Designing a minibinder for a DUF3841 domain-containing protein

The target is a DUF3841 domain-containing protein from Eubacterium pyruvativorans, possibly just one domain of it.

Target sequence: MNERVTMWSSQTPEVLDIIRRDGVSTVKRAYIRKKYGETAWIFLEAYDFMNGALRRKVPQPEGAESPVWMFRDPSRASMDASSVLLELSVPADQMICFDLREWQKILGLSFLGSREETAAFQRKLKRFGIREVSDVFGSGFYPSLRREVINSWQNLFSDTAIYEEYIQGAAWCIRKEWIISVTEGGQTNE

Starting binder, 65 residues: MLELLKVMARFAKTPKELQELFKMVIRAMRRNPDMTEEFKKILDKVASKLKKYDGEDFDFDFDFF

The predicted pose of the binder on its target:
């Protein structure tokens, strides 16, 4: 019997409605493209990496195209007054966990490595005349450097212990039966 | 988050993309008040790009810093 982990996820009321109606909610790539327009590729580079990592542990359900994000610390999940905060009991075998601070570097398309490895990579970029690592992704001219950056992201999953306040999770879905509680918009109910 | 917003600031082009970026930066500043100057630089870049489209259609309040 796999253990369950309490996680928090901030979602729109519309997503909550879908979960209640259909029993499950997943994320489509089309949603990401619609939300971010021509900048969506930035998110999709990082998200495609996470899809690969998640797929290695958790079989990808039909219709799930991008991860759902969740946090051990509810303050990390809260977004604004229009959001709902879901407290979830998630089977440990249905998600992967990682350090949100390192994940934020990946979202910025940064090289992820030791101090020495990062310095060596920066010297390589300088030799190519590249000022911003994001140019490795946006231009299409540097596929080997792009692959090197993406390969470095495997370091997100080191076996280093993570303080609870920094634990972030990725799953393919949110299921209705995972929901322990719902808190609206950061407002206190009376 | 700062690095993501920097990358978005370089590539965002349309008013909708710039408005979404603006909202993300504001939320990030509220969550990380000790980094206000770094986020303000990004807001200045977003505001500059928005002036190119139609100043009358955009009502950004930059006094909330």
């Amino acid at each position: 019997m796999n253990e369950r982990v309490t996680m928090w996820s901030s979602q729109t009321p519309e997503v909550l409605d879908i979960i209640r109606r259909d029993g499950v909610s997943t994320v489509k790539r089309a949603y990401i493209r619609k939300k971010y327009g021509e900048t969506a590729w930035i998110f999709l580079e990082a998200y495609d990496f996470m899809n690969g990592a998640l797929r290695r542990k958790v079989p990808q359900p039909e219709g799930a195209e991008s991860p759902v994000w969740m946090f051990r610390d509810p303050s990390r999940a809260s977004m604004d007054a229009s959001s709902v905060l879901l407290e979830l009991s998630v089977p440990a075998d249905q998600m992967i966990c990682f350090d949100l601070r390192e994940w934020q570097k990946i979202l910025g398309l940064s090289f992820l490595g030791s101090r020495e490895e990062t310095a060596a990579f920066q010297r390589k970029l300088k030799r190519f005349g590249i000022r911003e690592v994001s140019d490795v992704f946006g231009s299409g001219f540097y596929p080997s450097l792009r692959r090197e950056v993406i390969n470095s992201w495997q370091n997100l999953f080191s076996d280093t212990a993570i303080y609870e306040e920094y634990i972030q999770g990725a799953a393919w879905c949110i299921r209705k039966e995972w929901i322990i509680s719902v808190t609206e918009g950061g407002q206190t109910n009376e | 988050m700062l690095e993501l917003l920097k990358v978005m600031a370089r590539f965002a082009k349309t008013p909708k993309e710039l408005q979404e970026l603006f909202k993300m930066v504001i939320r990030a500043m509220r969550r990380n008040p000790d980094m206000t100057e770094e986020f303000k630089k990004i807001l200045d870049k977003v505001a500059s790009k928005l002036k190119k489209y139609d100043g009358e259609d955009f009502d950004f309040d930059f006094d909330f810093f």

The site spans the target's helices and loops, including K34 to F43, S75 to M79, Q104 to S110 and E132 to D135. All structures and outcomes here are computed by a model, and real binding may differ. Every edit is made to the binder's working design, the best one so far.

Design 1. Problem: Relative to the starting binder, is E3M+V7I+K16E+M24H predicted to bind more tightly or more loosely? Solution: More loosely. In the binder's first helix, V7 rests against target I42 and S134, while the other three edited residues only graze the target. The variant has no reliable placement, so the loss cannot be traced to one edit. The starting binder remains the working design.

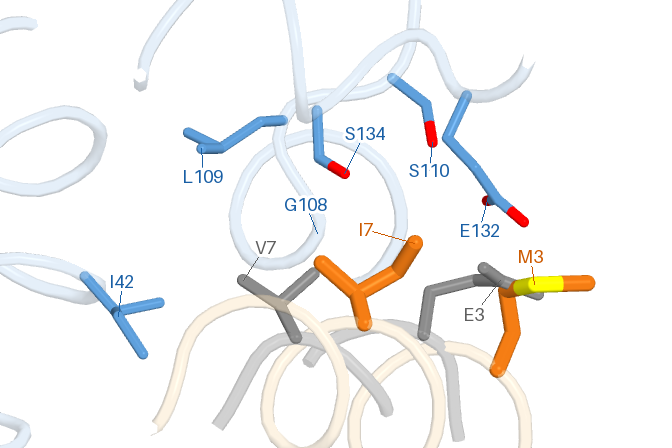
V7I and E3M near target I42, G108, S110 and S134, with old side chains gray, new ones orange and target residues blue. Here and below, any dashes link polar atoms that lie close in one sampled model; the discussion ignores those that don't recur across predictions.

Design 2. Problem: Should E3Y+L4F+R10M+K13R be avoided? Solution: Yes, predicted binding drops. Binder L4 lies against target F43 and L107, and binder R10 forms a hydrogen bond with target S134 and a salt bridge with D135. Methionine cannot form that bridge, which may matter, but four simultaneous edits and an uncertain pose leave the cause open.

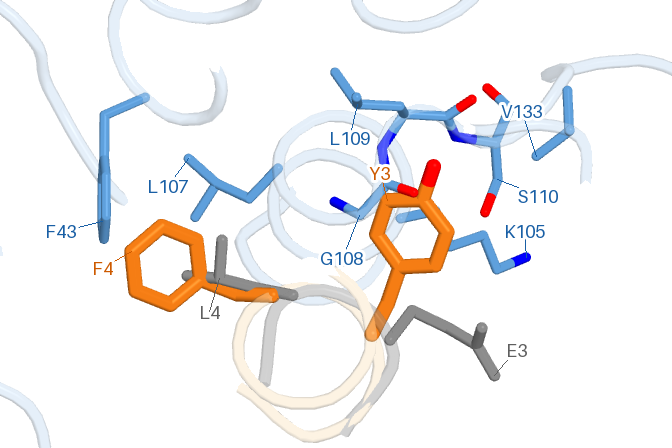
L4F and E3Y, laid onto the earlier pose, near target F43, L107, G108 and S110.

Design 3. Problem: Is predicted binding gained or reduced with E20Q? Solution: Gained. In the binder's second helix, E20 leans on target Y36. Glutamine keeps that contact and adds a hydrogen bond to the backbone of target K35. Its amide can donate hydrogen bonds, unlike a charged carboxylate, which plausibly explains the gain. E20Q enters the working design.

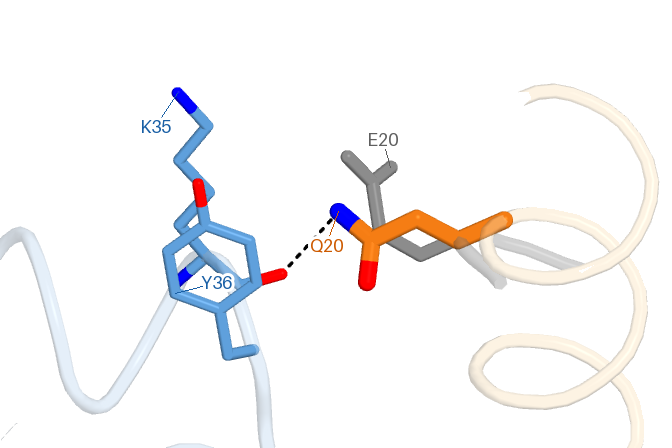
E20Q beside target K35 and Y36.

Design 4. Problem: Against the working design, is E17D expected to be a tighter or a looser binder? Solution: Tighter. Binder E17, in the second helix, touches target G37 and E38 and hydrogen-bonds to the E38 backbone. Aspartate keeps the bond but gives up the packing, while binder K13 settles against E38. The shorter side chain may fit better, despite placing its negative charge near that of E38. E17D is carried forward.

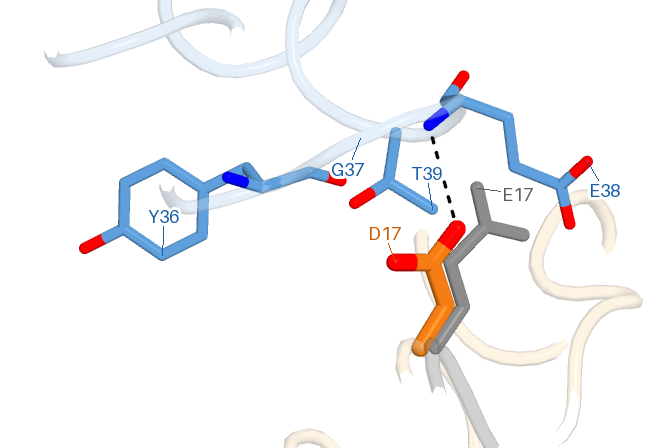
E17D beside target G37, E38 and T39.

Design 5. Problem: Should L4Q be avoided? Solution: Yes, predicted binding falls sharply. Leucine covers the hydrophobic side chains of target F43 and L107, and with glutamine the model finds no dependable pose. This single edit suggests that a polar amide is a poor partner for that oily patch.

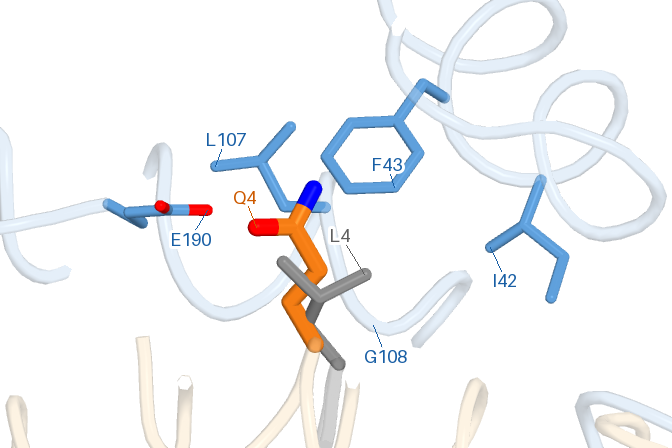
L4Q near target I42, F43 and L107.

Design 6. Problem: Is computed binding gained or reduced with Q20R? Solution: Neither; it is about unchanged. Like glutamine, arginine rests on target Y36 and bonds to the K35 backbone, and it adds a bond to the Y36 backbone. The extra bond brings no clear benefit, so either donor seems adequate. The working design keeps Q20.

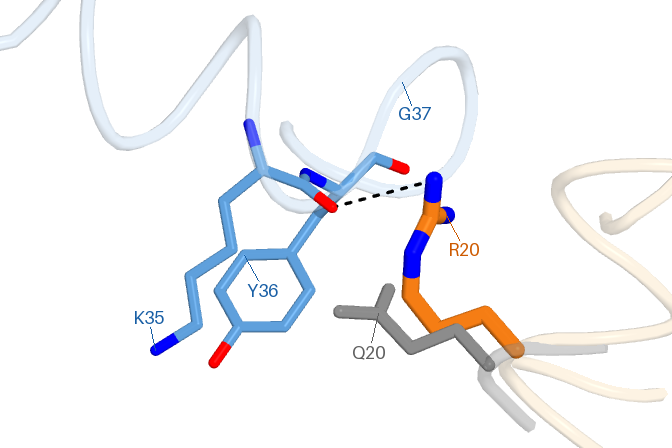
Q20R beside target K35, Y36 and G37.

Design 7. Problem: Relative to the working design, is V7L predicted to be tighter or looser? Solution: Tighter. Leucine keeps valine's contacts with target I42 and S134 and reaches L109 in place of G108. Binder M8 also gains contact with target T39. Better hydrophobic packing probably outweighs two losses: binder K13's contact with target E38, and binder Q20's bond to target K35. V7L is adopted.

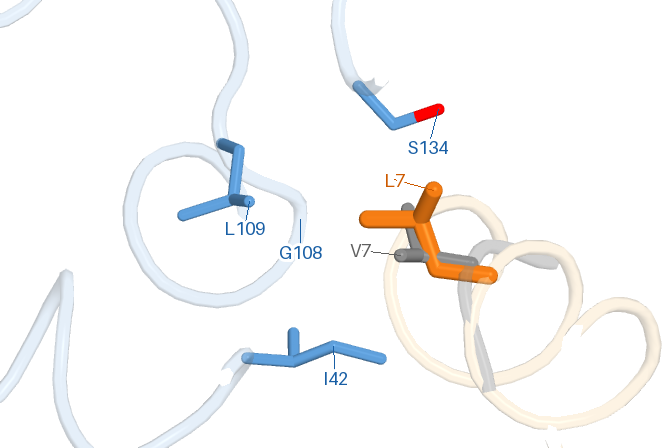
V7L among target I42, G108, L109 and S134.

Design 8. Problem: Should M1R+E3M+L4Y+L7M be avoided? Solution: Yes, expected binding drops steeply. Binder M1 touches target Q104, and binder L4 and L7 cover the hydrophobic surface formed by target F43, L107, I42 and L109. Reshaping these together may spoil the fit, but no trustworthy pose emerges to show which edit matters.

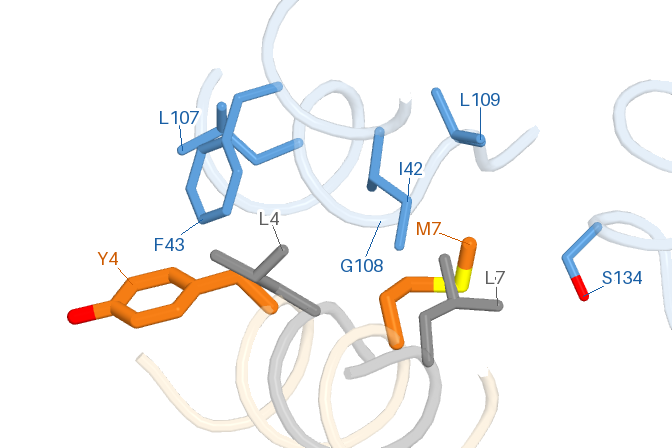
L7M and L4Y near target I42, F43, L107 and L109.

Design 9. Problem: Is predicted binding gained or reduced with M1N+E3L+L4F+K13L? Solution: Greatly reduced. Binder E3 and K13 lie at the interface's edge, whereas M1 and L4 sit against target Q104, F43 and L107. The variant cannot be placed reliably. As in design 2, a bulky ring replaces L4, making it a suspect, though an unproven one.

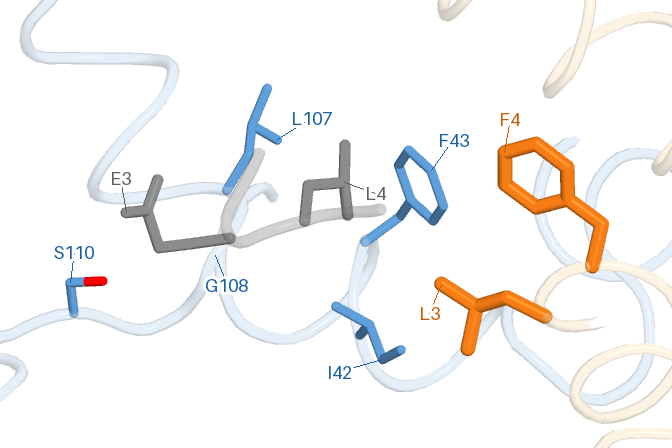
L4F and E3L, laid onto the earlier pose, near target F43, L107, G108 and S110.

Design 10. Problem: Compared with the working design, is E3D+L7M+A12I+R31E modelled as tighter or looser? Solution: Much looser. Several local contacts look favorable: binder D3 hydrogen-bonds to target S110, binder M7 keeps leucine's partners and adds target G108, and binder I12 meets target T39. However, the binder shifts, and its residues 16, 17 and 31 lose their bonds to the backbones of target K34, E38 and S75, respectively. Those losses may outweigh the gains, but no single edit can be blamed.

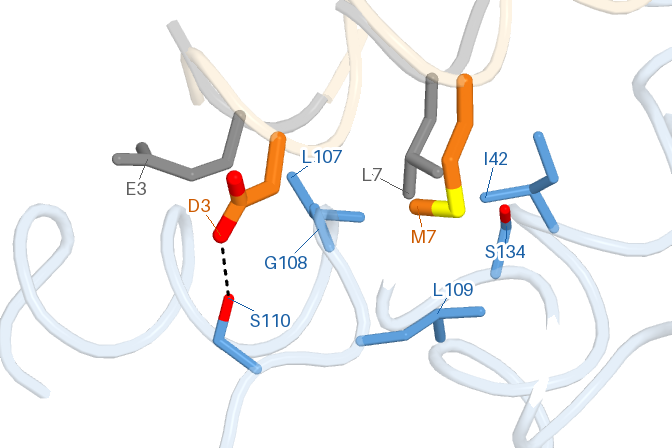
L7M and E3D near target I42, G108, L109, S110 and S134.

Design 11. Problem: Should L4E be avoided? Solution: Yes, computed binding drops severely. Glutamate replaces the leucine facing target F43 and L107 with a charged group, and no convincing pose remains. Burying a charge is costly, and together with L4Q this points to a need for a nonpolar side chain here.

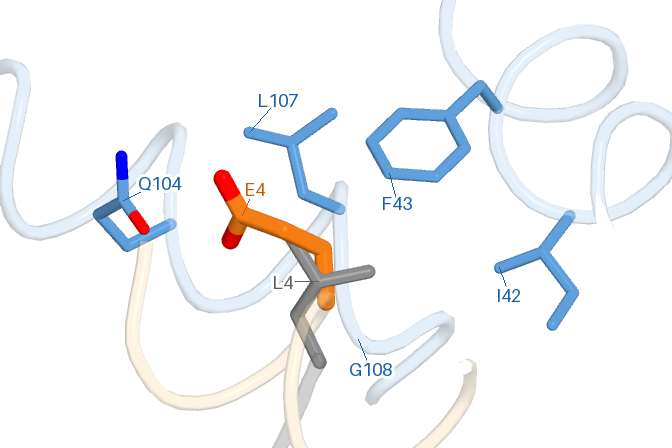
L4E near target F43, Q104 and L107.

Design 12. Problem: Is expected binding gained or reduced with F11Y? Solution: Neither; it stays much the same. Binder F11, in the first helix, lies against target W41. Tyrosine preserves this aromatic contact and also touches and hydrogen-bonds to target S134. The new bond may only repay the cost of taking the hydroxyl out of water. F11 stays.

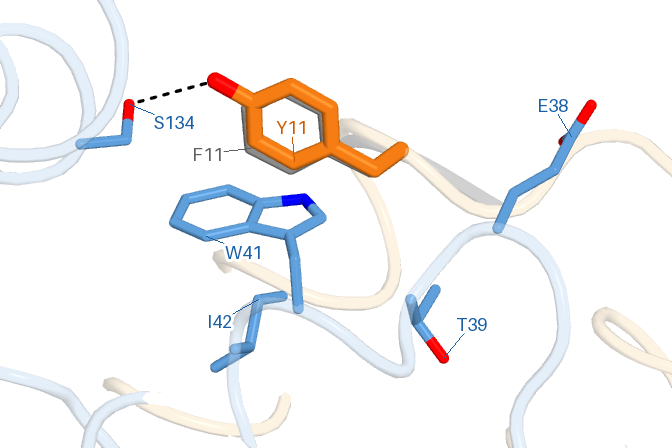
F11Y beside target W41, I42 and S134.

Design 13. Problem: Relative to the working design, is R27F predicted to be tighter or looser? Solution: Neither; modelled affinity roughly matches. Arginine and phenylalanine both reach from the binder's second helix to target S78. The pose shifts and binder R10 loses contact with target E132, at no evident net cost. This position appears tolerant, and R27 stays.

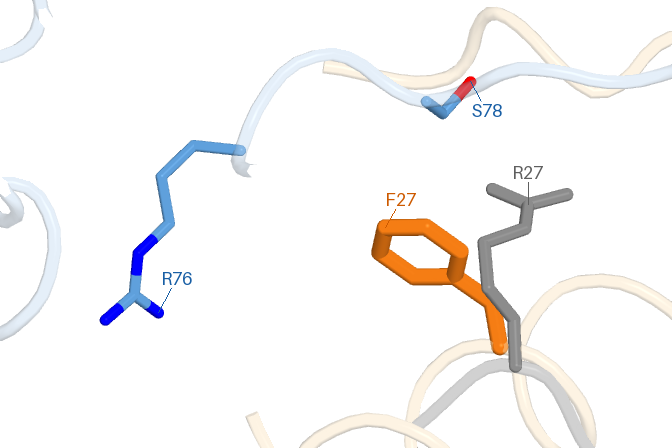
R27F near target R76 and S78.

Design 14. Problem: Should D17S+Q19M+R31Q+F65K be avoided? Solution: No, it boosts predicted binding. Binder S17 hydrogen-bonds to target E38 itself, where aspartate bonded to its backbone. Binder T14 now nestles against E38 and bonds to it through both backbone and side chain. Removing a negative charge beside E38 may help, though the edits are not tested separately. Binder positions 19 and 65 have no lasting target contact before or after. Binder residue 31 loses both its bond to the target S75 backbone and its like-charge approach to R76, and binder M8 leaves target T39. All four edits are kept.

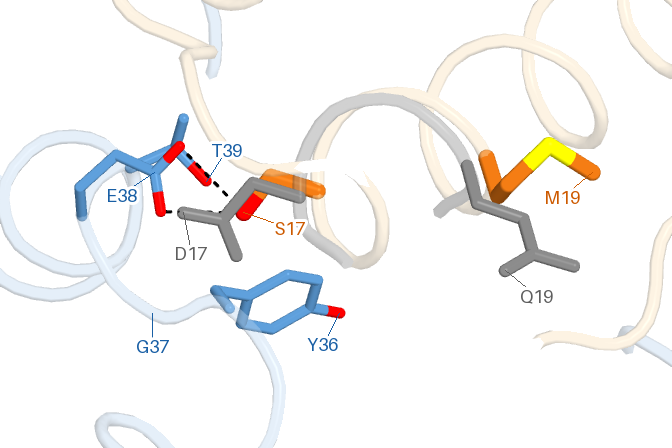
D17S and Q19M, shown with target Y36, G37, E38 and T39.

Design 15. Problem: Is predicted binding gained or reduced with M8T+S17K+R27T+R30Y? Solution: Heavily reduced. Binder M8 contacts target F43, binder S17 bonds to target E38, and binder R27 bonds to the target A77 backbone; binder R30 has no steady partner. Threonine may be too short at position 8, or lysine too long at 17, but without a credible pose these remain guesses.

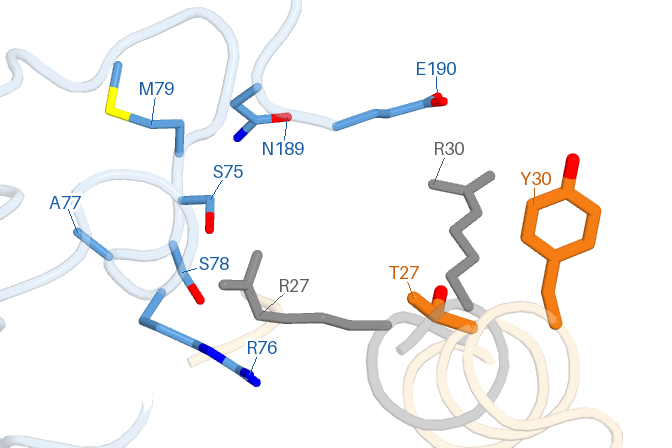
R27T and R30Y near target R76, A77 and S78.

The best overall is design 14, which differs from the start by V7L+E17S+Q19M+E20Q+R31Q+F65K. It is predicted to bind far better than the starting binder, with a confidently modelled interface.

Final sequence: MLELLKLMARFAKTPKSLMQLFKMVIRAMRQNPDMTEEFKKILDKVASKLKKYDGEDFDFDFDFK

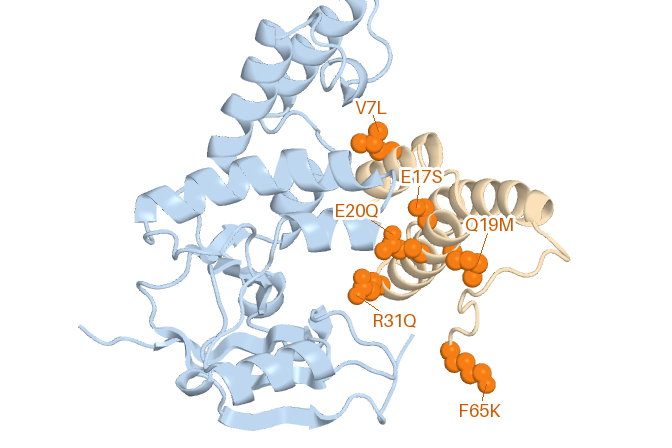
The whole final complex, with the target pale blue, the binder pale orange and side chains that differ from the start as orange spheres.

The predictions favor a hydrophobic face on the binder's first helix: L4 against target F43 and L107, L7 against I42 and L109, M8 against F43, and phenylalanine or tyrosine at 11 against W41. Alongside, binder R10 pairs with target D135, though its contribution is never isolated.

On the polar side, they favor a short side chain at binder position 17, with serine joining binder K13 and T14 in hydrogen bonds to target E38. Position 20 suits a donor, glutamine or arginine, for the target K35 backbone. Binder K16 and R27 add bonds to the target K34 and A77 backbones.

Above all, the predictions argue against polar or charged replacements for L4. Aromatic rings there are doubtful, appearing only in combinations that fare worse, and extra hydrogen bonds at positions 11 and 20 offer no clear gain over F11 and Q20.